# Nanobody design against a ketosteroid isomerase-related protein from Bacteroidota

Target: MSTPSQLLQDYLRFVSEGKAQQAFELFAEDGAIELPYLNSIGAPHRWAGKETLQAFFKGFPASFPNFHFKDIVIHIETDTQAFGEYHAEATRNGQPYQQHYMGRLVAENGKIKLLREALDMSQVINTAPKAK

Starting nanobody: QVQLVESGGGLVQAGGSLRLSCAASGFTKPIFQMAWYRQAPGKEREWVAAIIVGIGHTRYADSVKGRFTISRDNAKNTVYLQMNSLKPEDTAVYYCNVATFGPALGFPEYWGQGTQVTVSA

In silico complex, binder last:
Amino acid sequence: MSTPSQLLQDYLRFVSEGKAQQAFELFAEDGAIELPYLNSIGAPHRWAGKETLQAFFKGFPASFPNFHFKDIVIHIETDTQAFGEYHAEATRNGQPYQQHYMGRLVAENGKIKLLREALDMSQVINTAPKAK
Amino acid sequence: QVQLVESGGGLVQAGGSLRLSCAASGFTKPIFQMAWYRQAPGKEREWVAAIIVGIGHTRYADSVKGRFTISRDNAKNTVYLQMNSLKPEDTAVYYCNVATFGPALGFPEYWGQGTQVTVSA
Repeated sequence: MSTPSQLLQDYLRFVSEGKAQQAFELFAEDGAIELPYLNSIGAPHRWAGKETLQAFFKGFPASFPNFHFKDIVIHIETDTQAFGEYHAEATRNGQPYQQHYMGRLVAENGKIKLLREALDMSQVINTAPKAK
Repeated sequence: QVQLVESGGGLVQAGGSLRLSCAASGFTKPIFQMAWYRQAPGKEREWVAAIIVGIGHTRYADSVKGRFTISRDNAKNTVYLQMNSLKPEDTAVYYCNVATFGPALGFPEYWGQGTQVTVSA
């Protein structure tokens, strides 16, 4: 049974490799991704359940060309949770996207029950659609 | 059905002012950003100004900073562009643009048909 840190590392790897289906399959049937600080700009900030998560991962490569995680450090692990810091790079709306995450993963029965990430909102705003 | 309707264009002398409006209707997903673009004859379309709807954050192209102001009516899905100290170089078709929140953190965009602004010397 995968540990919380193994689940986080596998998630980050599958997303970076463009393996959307494999990333999706790490989640429990009632699993969720949350990005709570997207709420500050009125954005959707929680994707929960099988159909919603499958659609999220299927669409992710188009929204984030060349997206990959790097500089991954897992700082804390318990029997049920992992906490890490990691960076990401991508191209977004024709612009460089440089992101810094803090992520908390909750595991249940060897699957991801919750992945909750804090991120730099200035990077989201600065790569909003504009000419060029 | 999504609709973006621009109004307020016209002919104005250099140094004058115009106020553009764009009424947005028919959106079923939350709007992330409303923006103005322009296209002069023979040139590529260029971004002019944008407002992030949820927080009111505004951004401007360098060529219009201090002269143009983007704003939004909180009670309406209507965005405005107040254009002051107009120059002949501001002559263009001005387009309203809306970006919504799409799947997987995408920002699908929608365009109006444009309104002509002509600034005479």

Numbering runs sequentially along each chain, not by an antibody scheme. The binder's CDR3 sets A104 and L105 against a hydrophobic patch formed by target L38, W47, F56, F60 and F64, and makes backbone hydrogen bonds to target S63 and R92. Binder F32, I55 and F101 meet target I41–P44, while CDR1, CDR3 and framework residues line the target's A128–A131 tail.

All structures and binding effects here are computed, not measured. Every change is in the binder, and each mutant is built on and compared with the current lead, initially the starting nanobody.

## F101V/F107Q

With F101V/F107Q, predicted affinity falls. In CDR3, F101 covers target G42, A43 and P44, but valine reaches only P44. Q107 trades aromatic contact with target R92 and A128 for hydrogen bonds to R92 and N93, and binder A104 loses its bond to target S63. Lost packing may outweigh the new bonds, though neither change is isolated.

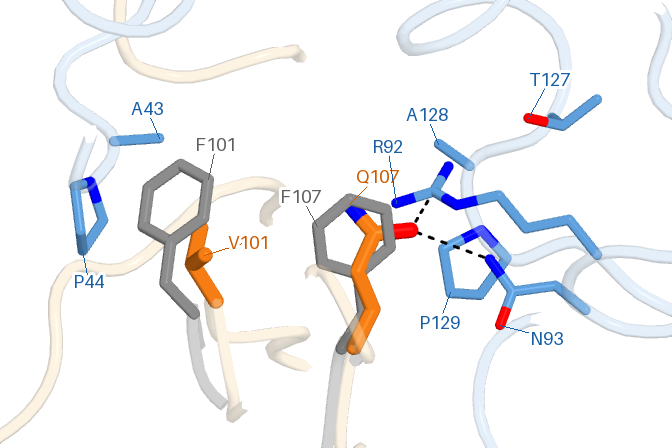
F101V/F107Q near target P44, R92 and N93, with old side chains gray, new ones orange and target residues blue. Only one of the repeated predictions is pictured each time, with dashes for its possible hydrogen bonds; the description keeps to bonds found in a majority of the models.

## I55W

The outcome of I55W is a predicted loss of binding. I55, in CDR2, rests against target I41, whereas tryptophan leaves the model unsure of the pose. The ring may be too bulky here.

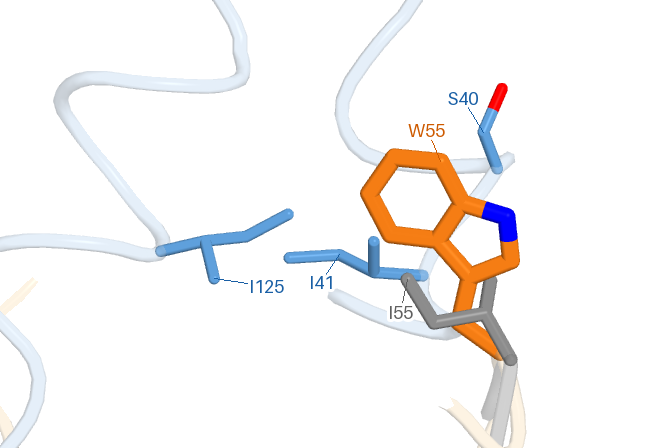
I55W beside target S40, I41 and I125.

## I55R

Predicted binding by I55R trails the current lead by a wide margin. No reliable pose emerges, but a long, charged side chain is plausibly a poor partner for nonpolar target I41.

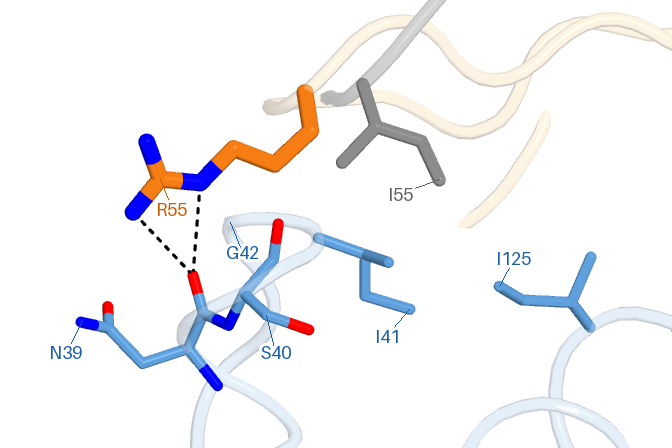
I55R beside target I41, G42 and I125.

## F32L/L105D

F32L/L105D is flagged for a large predicted affinity loss. F32, in CDR1, originally touches target I41 and A128, and L105 sits among target L38, W47 and F64. The mutant's placement is uncertain. Burying a carboxylate in that patch should be costly, but shrinking F32 could also contribute.

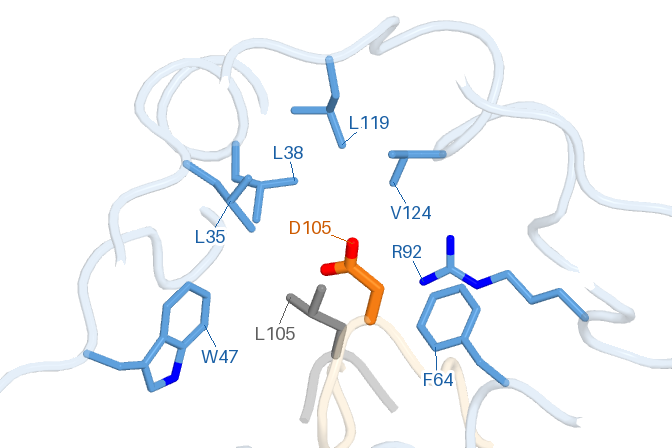
L105D among target L38, W47, F64 and R92.

## F101W

F101W is predicted to bind more strongly and becomes the current lead. Tryptophan keeps target A43 and P44, gives up G42, and reaches I41 and V124. The broader ring probably covers more nonpolar surface, enough to offset binder F32 leaving target I41 and binder Y37 losing its hydrogen bond to the target A131 backbone.

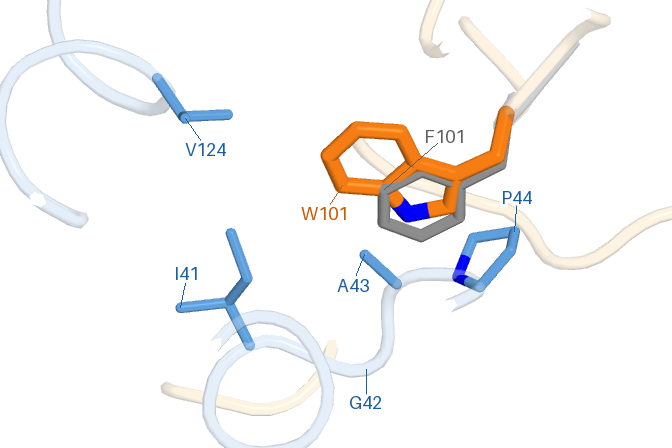
F101W with target I41, A43, P44 and V124.

## W101Y

For W101Y, the predicted call is worse. Tyrosine holds target A43 and P44 but not I41 or V124, and binder A104 loses its bond to target S63. A single ring appears too small to span this surface.

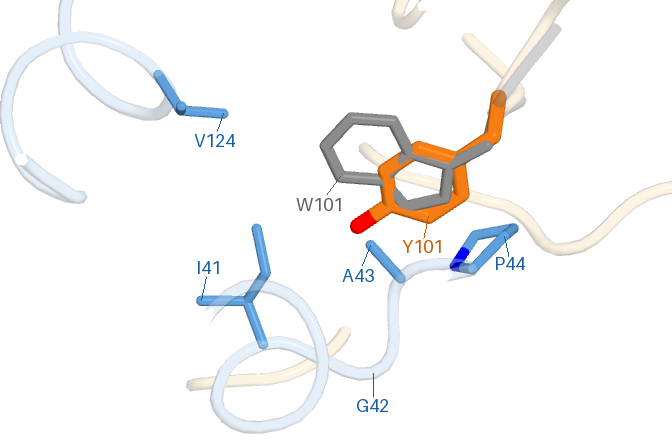
W101Y with target I41, A43, P44 and V124.

## P103L/F107D

With P103L/F107D, modelled affinity drops. D107 forms a salt bridge with target R92 and hydrogen bonds to N93. However, L103 only grazes target W47, F56 and F64, where proline made a backbone bond to S63. Binder A104 also loses target F56 and F60, and binder L105 loses target L38. Removing proline may loosen the loop, though the changes cannot be separated.

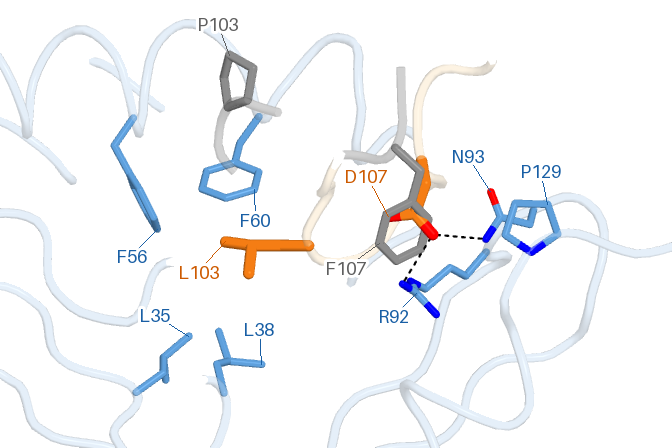
P103L/F107D with target F56, F60, R92 and N93.

## W101L/L105K

The result of W101L/L105K is a large loss of predicted binding. The pair removes the ring spanning target I41 to P44 and puts a charge where leucine met the hydrophobic patch. With no dependable pose, either change could be responsible.

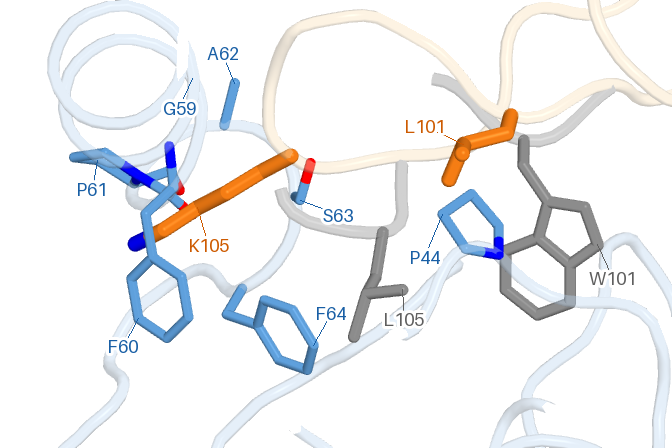
W101L/L105K laid onto the earlier design's pose, near target P44, F60, S63 and F64.

## E109Y

Computed binding by E109Y falls short of the current lead. E109, in CDR3, lies against target P129, while tyrosine touches A131 instead. Leaving the proline may matter, but the contacts explain little.

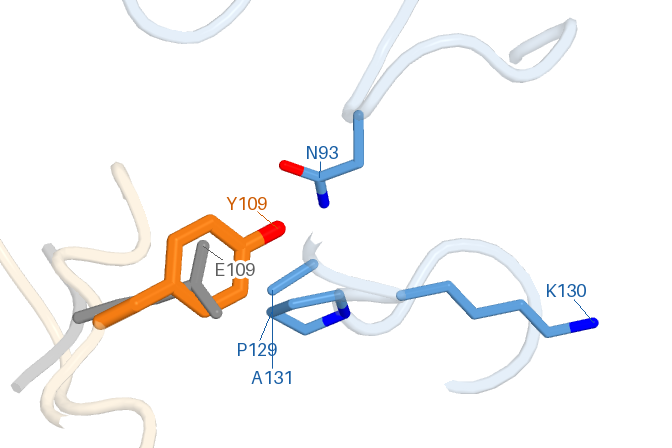
E109Y beside target P129, K130 and A131.

## F107K/E109Y

F107K/E109Y draws a flag for a steep predicted affinity loss. Both original residues touch target P129, and the mutant has no settled pose. E109Y alone costs less, so lysine probably adds to the damage, perhaps by placing positive charge near target R92.

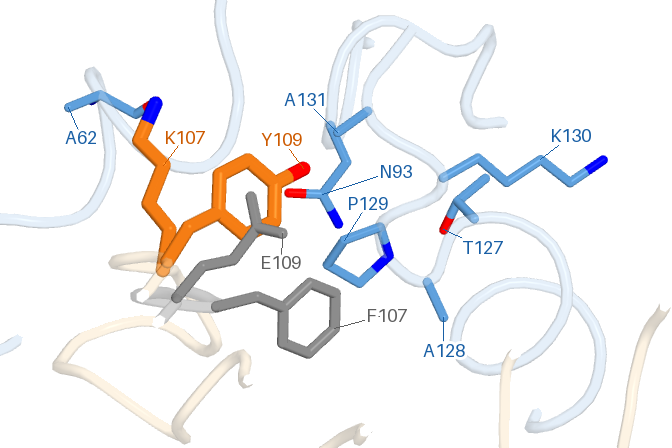
F107K/E109Y near target N93, P129 and A131.

## W101L

W101L alone is predicted to bind far more weakly than the current lead. Leucine retains target A43 and P44 but loses I41 and V124, while binder P103 and A104 lose their backbone bonds to target S63. Tryptophan may therefore brace the loop as well as cover surface. This change could by itself account for the W101L/L105K result.

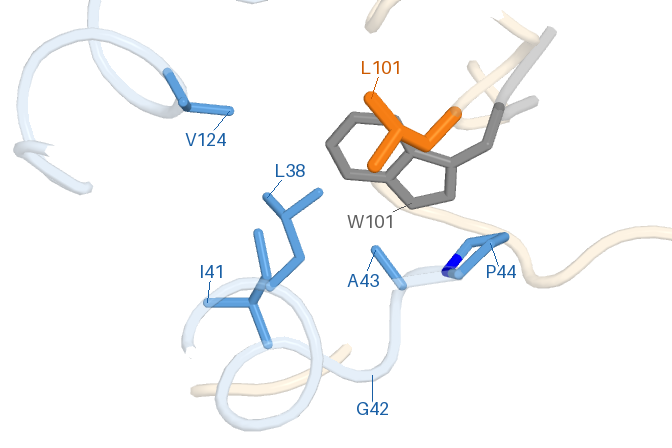
W101L with target I41, A43, P44 and V124.

## G106S/F107Y

For G106S/F107Y, the predicted call is better, and it becomes the current lead. S106 keeps glycine's backbone bond to target S63. Y107 retains target R92 and P129, exchanges A128 for N93, and hydrogen-bonds to the T127 backbone. Binder I55 gains target I125, while binder P103 loses its bond to target S63. The added hydroxyl at 107 plausibly helps, but serine may also steady the loop.

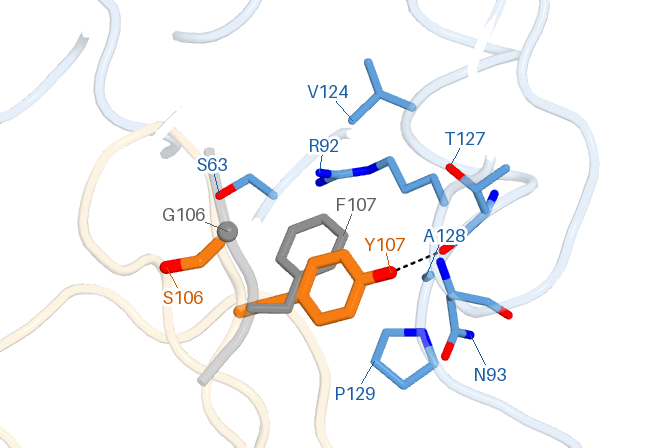
G106S/F107Y with target S63, R92, N93, T127 and P129.

## F32D/L105F

With F32D/L105F, expected affinity falls sharply, and the binder cannot be placed reliably. Aspartate replaces a ring touching target A128, and phenylalanine may crowd the space leucine fills among target L38, W47 and F64. Neither change is tested alone.

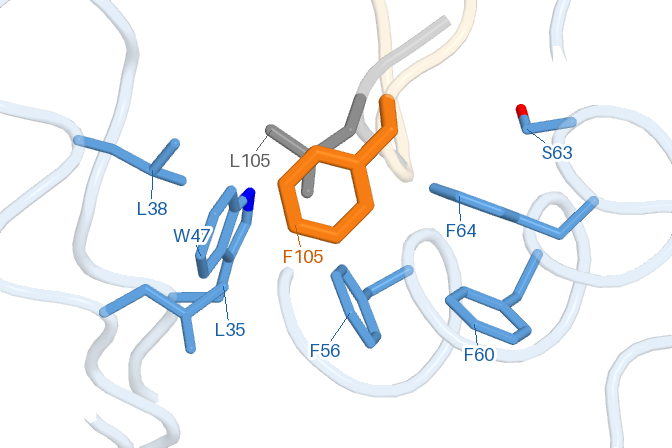
L105F among target L38, W47, F56 and F64.

## A99Y/A104P

A99Y/A104P brings a large predicted loss of binding, with the pose unresolved. In CDR3, A99 just brushes target P129, while A104 fits against target F56, G59 and F60 and bonds to S63 through its backbone. Proline lacks a backbone NH and could disrupt that arrangement, or tyrosine could crowd the tail.

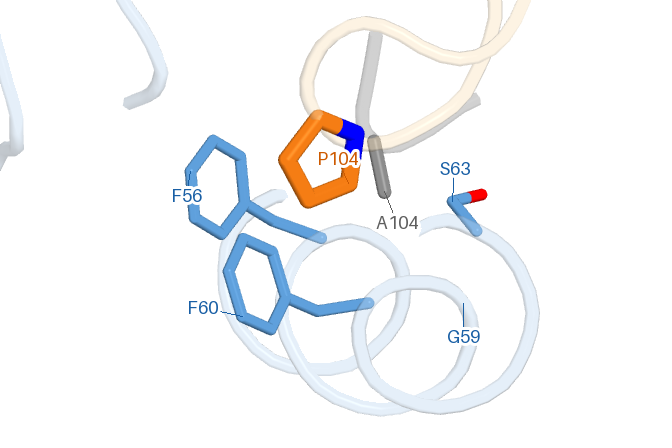
A104P beside target F56, G59, F60 and S63.

## G54A/Y107N

Predicted binding by G54A/Y107N far surpasses the current lead, which it replaces. G54, in CDR2, has no stable target contact, but alanine's methyl meets target I41. N107 gives up the bond to target T127, hydrogen-bonds to R92 and N93, and still touches P129. Binder L105 loses its backbone bond to target R92. Both changes look chemically suitable, but neither can claim the gain: Q107 and D107 engage the same polar pair in mutants predicted to bind worse.

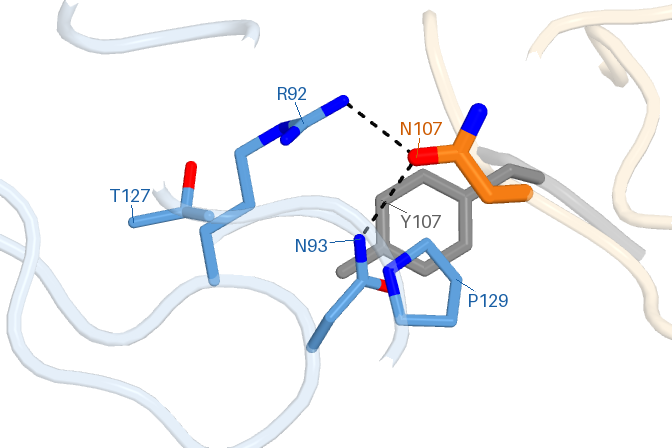
Y107N with target R92, N93, T127 and P129.

## W101Q

W101Q is flagged for a predicted affinity loss. Glutamine touches target G42, A43 and P44 and hydrogen-bonds to the I41 backbone, while binder I52 loses target I125. The polar bond apparently cannot replace tryptophan's broad contact.

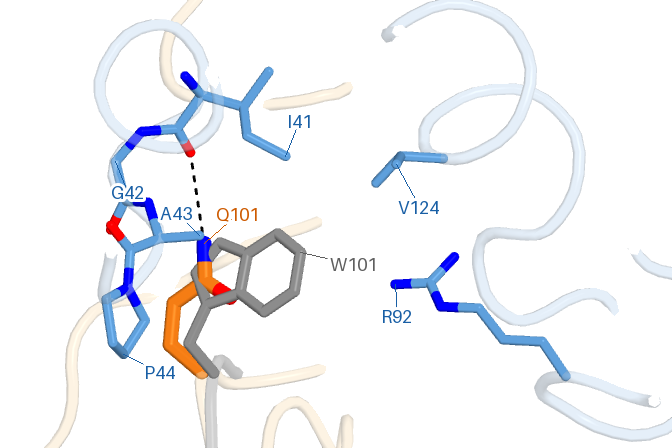
W101Q with target I41, G42, A43 and P44.

## The final design

The best design overall is the G54A/Y107N mutant, which differs from the start by G54A/F101W/G106S/F107N. It is predicted to bind far better than the starting nanobody, with a confidently modelled interface.

Final sequence: QVQLVESGGGLVQAGGSLRLSCAASGFTKPIFQMAWYRQAPGKEREWVAAIIVAIGHTRYADSVKGRFTISRDNAKNTVYLQMNSLKPEDTAVYYCNVATWGPALSNPEYWGQGTQVTVSA

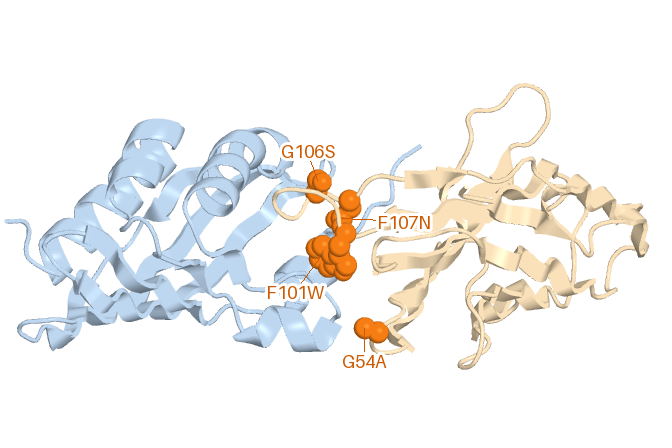
The final complex, with the target pale blue, the binder pale orange and side chains that differ from the start as orange spheres.

## What this target wants

The predictions favor a large aromatic at binder position 101, over target I41, A43 and P44. Tryptophan outperforms phenylalanine, tyrosine, leucine and glutamine there. They also favor keeping binder A104 against target F56 and G59, with its backbone bond to S63, and binder L105 among target L38, W47 and F64. The evidence for these two, and for retaining binder F32, comes from paired changes.

Near target I41 and I125, modest nonpolar side chains such as binder A54 and I55 are favored. At binder 107, the best predictions come with a neutral hydrogen-bonding residue facing target R92 and N93, asparagine in the final design, alongside S106. Binder F32, Q33, Y37, A99 and E109 hold the target's tail.

The predictions argue against tryptophan or arginine at binder 55 and tyrosine at 109. More tentatively, they disfavor charge or extra bulk at 105, lysine at 107, removing proline at 103 and introducing it at 104.